# Fitting a nanobody to a Shewanella acetyltransferase

How do we cover a surface where leucines, a proline and a tyrosine lie beside charged side chains and loop backbone? Nonpolar groups favor burial, while polar groups need partners once water is displaced. That is the problem posed by this site on a GCN5-like N-acetyltransferase from Shewanella.

Here is our target: MQLVTPTTEHLKQMMTWFNTQHEVFQWAGPHFRYPYDVATFTEDLALQRLASFALVSDKYELLGFGQYYPRLEKCHLGRIVVNPSWRGKGISKTLVELLNACGLKQLCLQQSSLFVLKDNQAAINSYLKLGFVESTYPESIPIDHCLYMIRAAK

And here is the starting nanobody: DVQLVESGGGLVQAGGSLRLSCAASGFRISLSTMYWGRQAPGKGREWVSGIVVYLGRTAYASSVKGRFTISRDNAKNTLYLQMNNLKPEDTALYYCARPKGNDPGRSTEGFLHWGQGTQVTVSS

The predicted pose of the binder on its target:
Amino acid sequence: MQLVTPTTEHLKQMMTWFNTQHEVFQWAGPHFRYPYDVATFTEDLALQRLASFALVSDKYELLGFGQYYPRLEKCHLGRIVVNPSWRGKGISKTLVELLNACGLKQLCLQQSSLFVLKDNQAAINSYLKLGFVESTYPESIPIDHCLYMIRAAK
Amino acid sequence: DVQLVESGGGLVQAGGSLRLSCAASGFRISLSTMYWGRQAPGKGREWVSGIVVYLGRTAYASSVKGRFTISRDNAKNTLYLQMNNLKPEDTALYYCARPKGNDPGRSTEGFLHWGQGTQVTVSS
Repeated sequence: MQLVTPTTEHLKQMMTWFNTQHEVFQWAGPHFRYPYDVATFTEDLALQRLASFALVSDKYELLGFGQYYPRLEKCHLGRIVVNPSWRGKGISKTLVELLNACGLKQLCLQQSSLFVLKDNQAAINSYLKLGFVESTYPESIPIDHCLYMIRAAK
Repeated sequence: DVQLVESGGGLVQAGGSLRLSCAASGFRISLSTMYWGRQAPGKGREWVSGIVVYLGRTAYASSVKGRFTISRDNAKNTLYLQMNNLKPEDTALYYCARPKGNDPGRSTEGFLHWGQGTQVTVSS
């Protein structure tokens, strides 16, 4: 598995992964439009401001997607999603570890962070197993009903 | 105590060049998006150019594209604006700005800091 620059065909495939406004909100937050077309989906990913990667198999099958950017001097992970056809195979762990390693190196930072919805216990448990711990955010968290989690570099 | 301090302004004849600097302290520009703006007499603030430093992506207002170049020196924590082929309509107070946050939903409305600016006057 490796991270690659997302292609337009990757984005088109990802557009099939979400079926409701709520699913998009959980993945991408309140400012990502749904319903969408290729133009609005691409624009809302903000590829010009966010480091963005597709996770692919050795056969270049699209397995997942994620982004990072600097926030509070940390590599902040976001837009993490696994291809629904590949869920339940530990791919989210590999995706998060690869994004984290890439982002800490690129940004020259020592910690990573993320937001996760409080009612998403499965994601919270996965991040805890990956070494993230709940932490205090110094302001109001920009997305309601989220936890802020931090992990130090290995 | 974030500070943005602009310099390099002055009086120049039309067709001339100037290089503006913005020395930043209190944060690392390498982890930010940075902007140049300007305000001409009797006008509101105008966005001139921006750079997403950690991705190396730049953008320019149509009125300056091809004449102005935004750049940075991360080691000096300094933003630059190279202004070539200056015109009288470029006369303005030029300032650098730091936006609030870097999250994907952030609007341009959320600036944390503006520098005091440096005056550029282009004589006809």

The structures are computed, and every effect on binding is a model's judgment of the predicted interface, not a measurement. Numbering runs sequentially along each chain, with no antibody scheme. We compare each mutant with the template, the best design so far, from which it is made.

## V52→P

After V52→P, the binder is predicted to lose affinity. This CDR2 valine rests against target R49, and with proline the binder cannot be placed reliably. Perhaps proline distorts the local backbone. We keep valine.

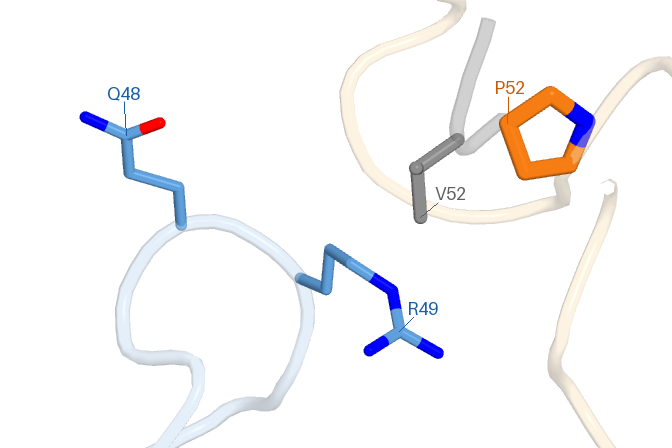
V52→P, with the old side chain in gray, the new one in orange, and target Q48 and R49 in blue. Each close-up shows one of several predicted models, with close polar atoms joined by dashes; a bond that most other predictions lack is treated as absent in the text.

## G101→D

With G101→D, the modelled association improves greatly, giving us a new template. The CDR3 glycine has no consistent partner, and aspartate only grazes target R71. Binder D103 gains a hydrogen bond from its backbone to target R49, while binder Y54 leaves target Y69. Negative charge may suit these arginines, though the contacts hardly explain so large a gain.

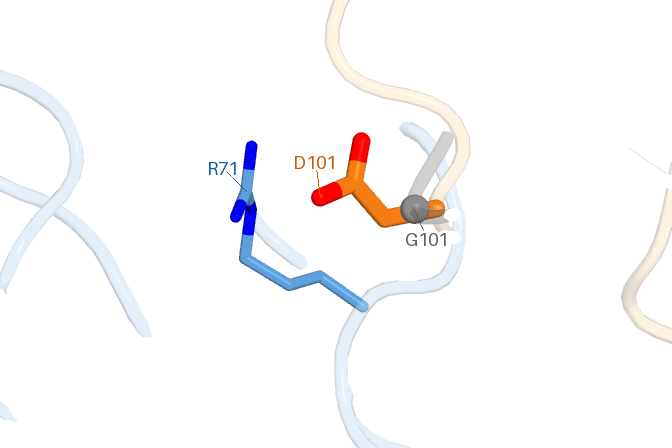
G101→D with target R71.

## Y54→W

The predicted interaction suffers with Y54→W, so tyrosine stays. From CDR2, it hydrogen-bonds to the backbone of target R49 and lies against P70 and L107. Tryptophan touches more, including target L50, A51, Y68 and Y69, but forfeits that bond. Binder R57 also loses its bond to the target's Q48 backbone, and binder L31 changes partners. Wider coverage apparently cannot repay those losses.

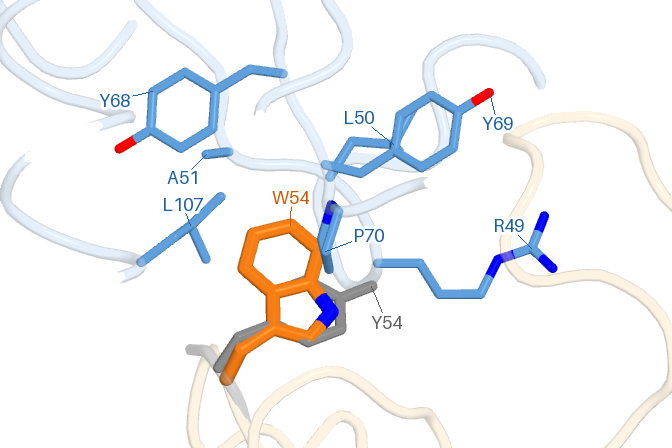
Y54→W with target R49 to A51, Y68 to P70, and L107.

## D103→Q

D103→Q is computed to be affinity-lowering, and we set it aside. In CDR3, aspartate forms a salt bridge with target R71 and bonds through its backbone to R49. Glutamine makes only a hydrogen bond to R71, and binder N102 loses target Y69, suggesting that the loop sits less well.

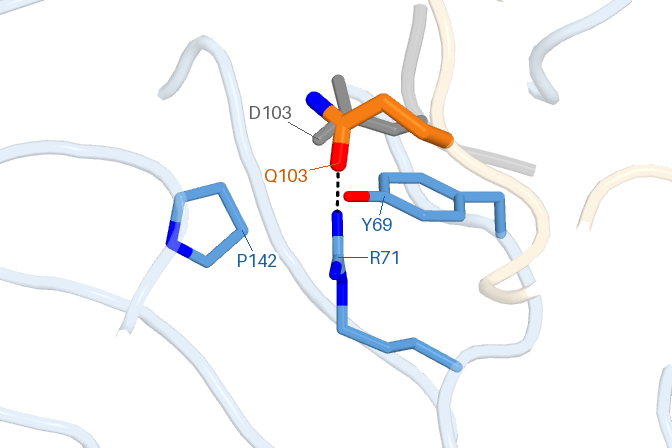
D103→Q with target Y69, R71 and P142.

## D103→L

After D103→L, we expect lower affinity than the template's. Leucine meets target P142 but gives up both the R71 salt bridge and the backbone bond to R49, seemingly a poor exchange. The template stands.

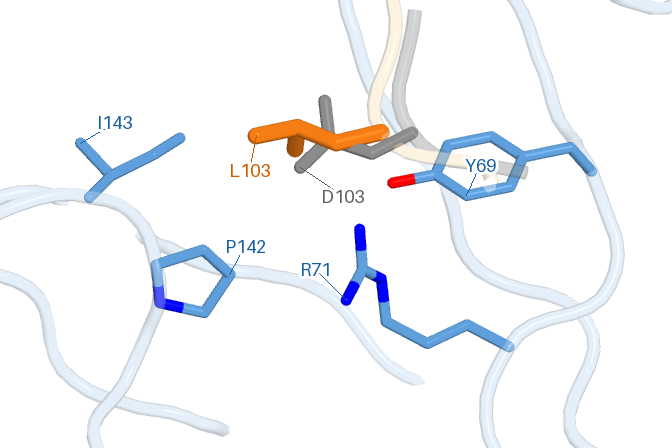
D103→L with target Y69, R71, P142 and I143.

## R106→P

With R106→P, the computed association deteriorates, so arginine remains. It only brushes target R49 and P142, and proline has no lasting contact. Elsewhere, binder Y54 gains a bond to target Q106, but binder N102 loses target Y69 and P70, and binder R57 its bond to target Q48. Proline may reshape CDR3 and disturb its neighbors.

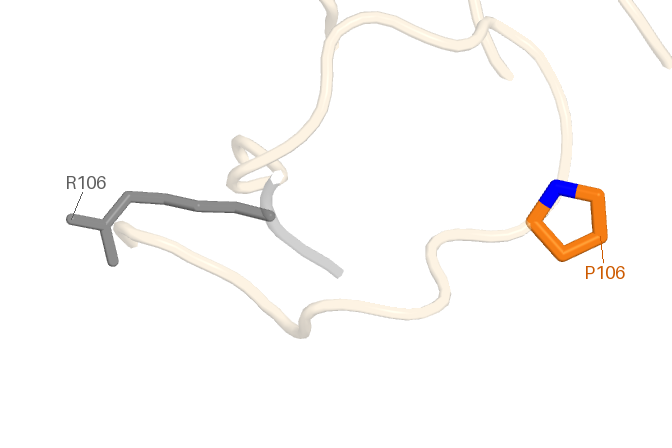
R106→P, with the old binder overlaid on the new pose and no target residue near enough to draw.

## L31→M

The modelled interaction suffers with L31→M. This CDR1 leucine nestles against target P70, E73 and L109. Methionine retains only P70, and binder D103 loses its backbone bond to target R49. The branched shape probably fits better, and we keep it.

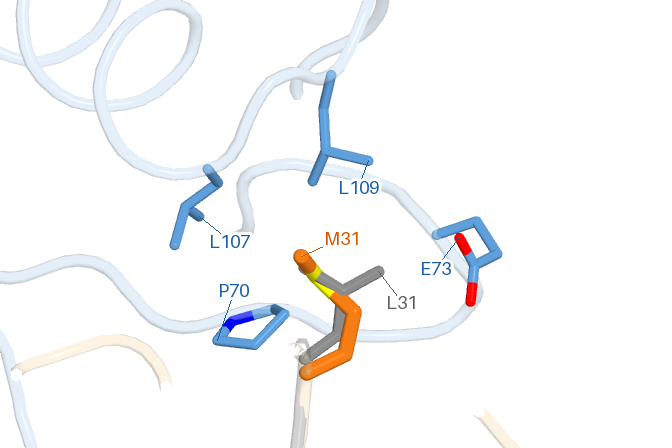
L31→M with target P70, E73, L107 and L109.

## Y54→D

Y54→D is predicted to be strongly affinity-lowering, and we drop it. No trustworthy bound arrangement emerges, so we can only infer why: a short, charged side chain is a poor substitute for a ring lying against nonpolar target P70 and L107.

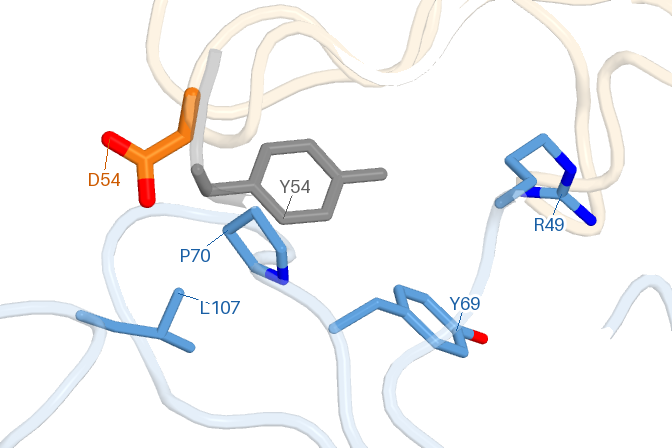
Y54→D with target R49, Y69, P70 and L107.

## D103→G

After D103→G, the binder shows a predicted gain in affinity and becomes the template. Glycine surrenders the salt bridge to target R71 but keeps the backbone bond to R49, which glutamine and leucine both lose. That bond may therefore matter more than the side chain's charge.

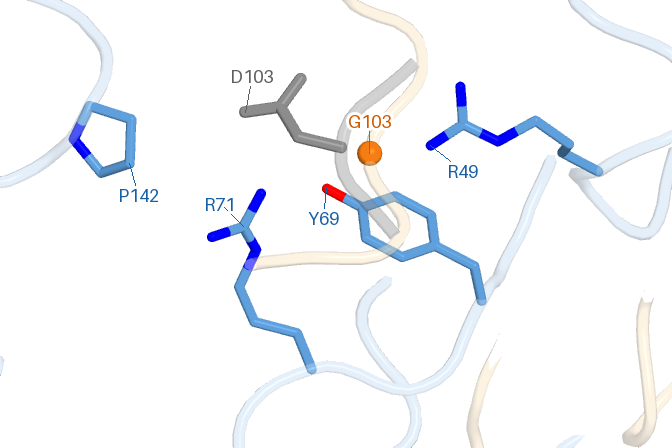
D103→G with target R49, Y69, R71 and P142.

## P99→L

With P99→L, the modelled association improves, and we carry leucine forward. The CDR3 proline makes no persistent contact, whereas leucine reaches target R49. Arginine has a hydrocarbon stem that nonpolar groups can cover, though freeing the binder's backbone from proline could also help.

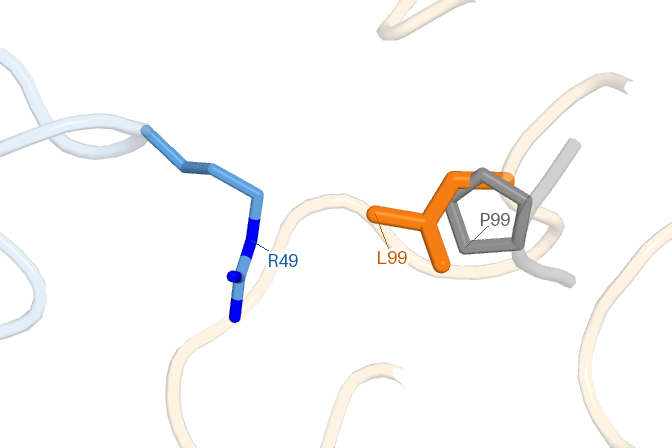
P99→L with target R49.

## L55→T

The computed interaction suffers with L55→T, so leucine stays. From CDR2, it presses against target R49 and A51, while threonine merely skims Q48 and Q106. Binder R57 also loses its bond to the target's L47 backbone. Threonine is probably too short and polar here.

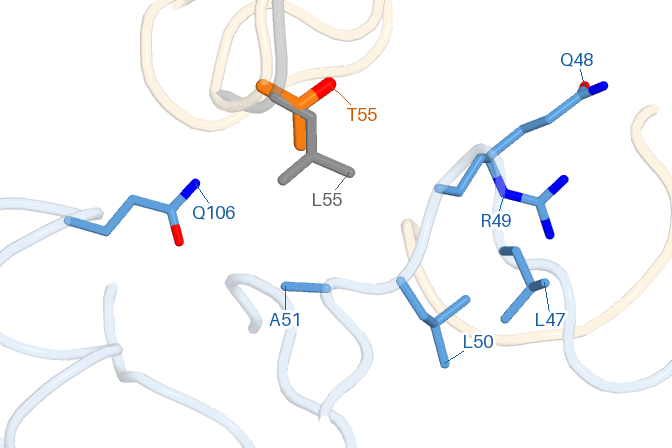
L55→T with target L47 to A51 and Q106.

## R28→H

R28→H is predicted to be roughly affinity-preserving, leaving the template unchanged. In CDR1, arginine's salt bridge with target E73 becomes a hydrogen bond from histidine. A polar partner may be enough for this glutamate.

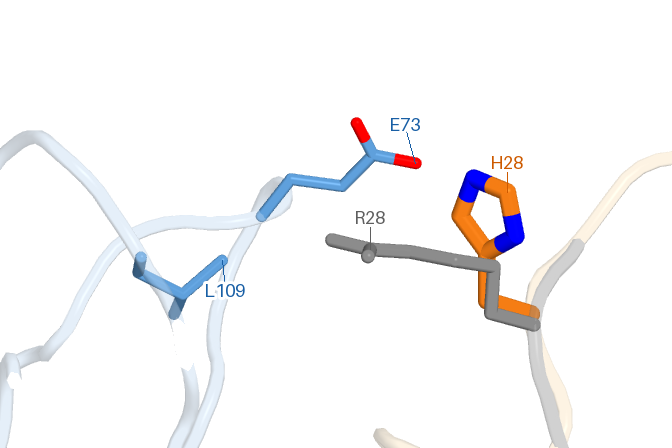
R28→H with target E73 and L109.

## G103→M

After G103→M, expected affinity is about level with the template's, and glycine stays. The backbone bond to target R49 survives, so a long side chain seems tolerable. Other changes may cancel out: binder K100 gains a salt bridge with target E139, and binder D101 meets target R71 but approaches E139's like charge, while binder P104 loses target R79.

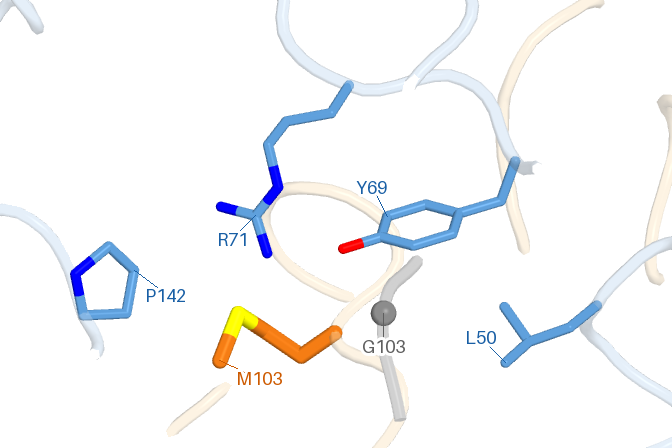
G103→M with target L50, Y69, R71 and P142.

## S107→G

With S107→G, the predicted association seems to hold. This CDR3 serine scarcely reaches target R49, and glycine has no regular partner, so there appears to be little to lose. We keep the template.

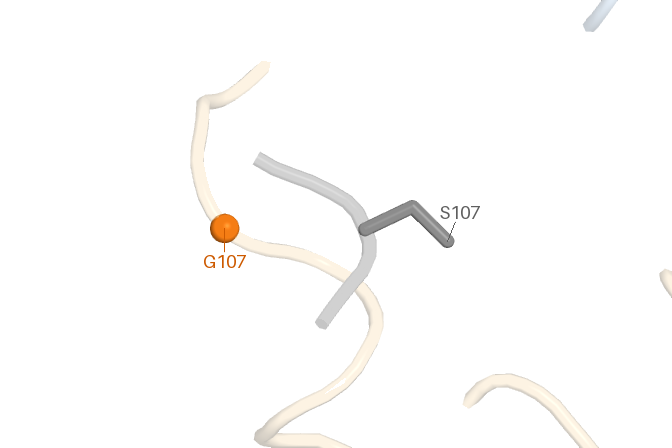
S107→G, with the old binder overlaid on the new pose and no target residue near enough to draw.

## T33→V, S107→I and F111→S

The modelled interaction benefits from T33→V, S107→I and F111→S together, and all enter the template. In CDR1, valine touches target R49 as threonine does. In CDR3, isoleucine makes fuller contact with R49 than serine, while binder L99 loses its own. Neither residue at binder position 111 engages the target steadily. Nonpolar cover for R49 is a plausible reason, but no single replacement can take the credit.

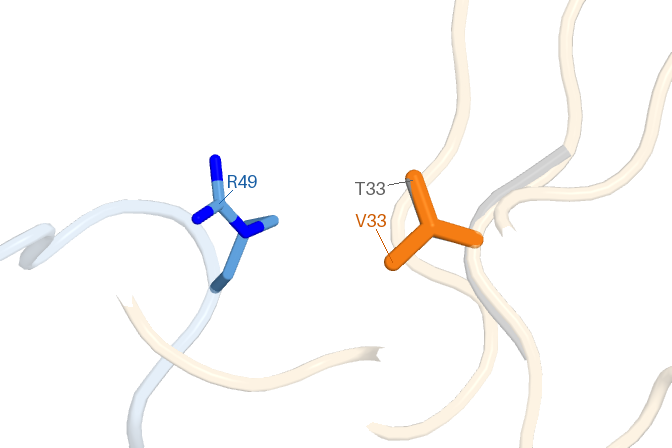
T33→V with target R49.

## V33→I, V52→W and G103→S

The mutant combining V33→I, V52→W and G103→S is computed to be strongly affinity-lowering, so the template stands. Isoleucine and tryptophan still touch target R49, and serine keeps the backbone bond to it, but binder Y54 no longer lies against it. Crowding is possible, though these contacts neither explain the size of the loss nor single out a replacement.

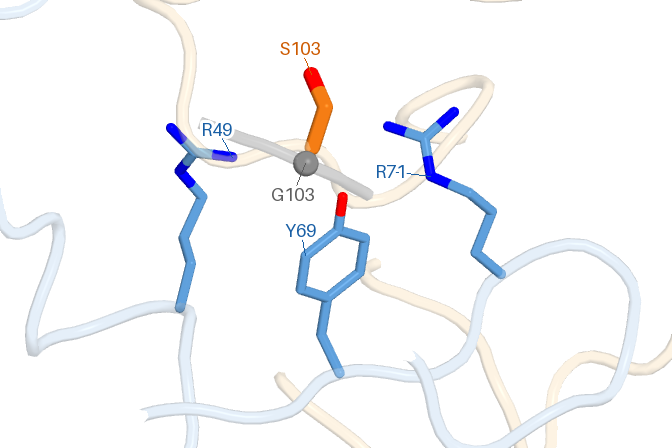
G103→S with target R49, Y69 and R71.

## What this target asks of a binder

The best design overall carries T33→V, P99→L, G101→D, D103→G, S107→I and F111→S. It is predicted to bind far better than the start, with a confidently modelled interface.

Here is its sequence: DVQLVESGGGLVQAGGSLRLSCAASGFRISLSVMYWGRQAPGKGREWVSGIVVYLGRTAYASSVKGRFTISRDNAKNTLYLQMNNLKPEDTALYYCARLKDNGPGRITEGSLHWGQGTQVTVSS

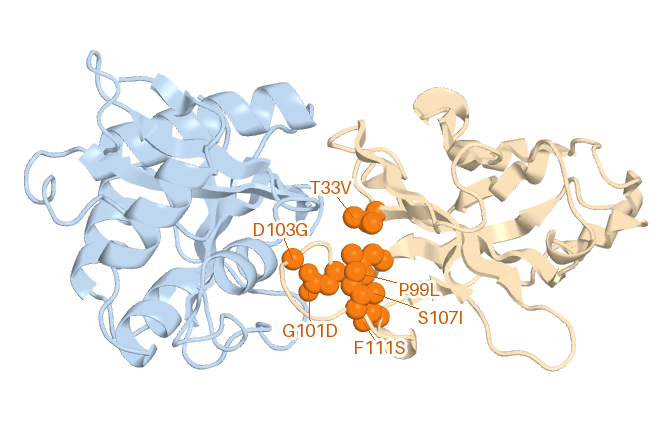
The final complex, with the target pale blue, the binder pale orange and side chains that differ from the start as orange spheres.

The predictions favor surrounding target R49. Binder V33, V52, L55 and I107 supply aliphatic cover, while the backbone of binder N102, G103 and G105 supplies hydrogen bonds. They favor tyrosine at binder position 54, bonding to the target's R49 backbone while covering P70 and L107, and leucine at 31, against target P70 and L109. Leucine also outranks proline at 99.

Around this core, the favored design pairs an acidic D101 with target R71, bonds R57 to the backbone of target L47 and Q48, and rests P104 against target L50, Y69 and R79. Arginine or histidine at binder position 28 serves target E73, and glycine or methionine suits 103.

What should we avoid in the binder? The predictions disfavor proline at 52 or 106, tryptophan or aspartate at 54, methionine at 31, threonine at 55, and enlarging 33, 52 and 103 together. They also disfavor replacements at 103 that cost CDR3 its backbone bond to target R49.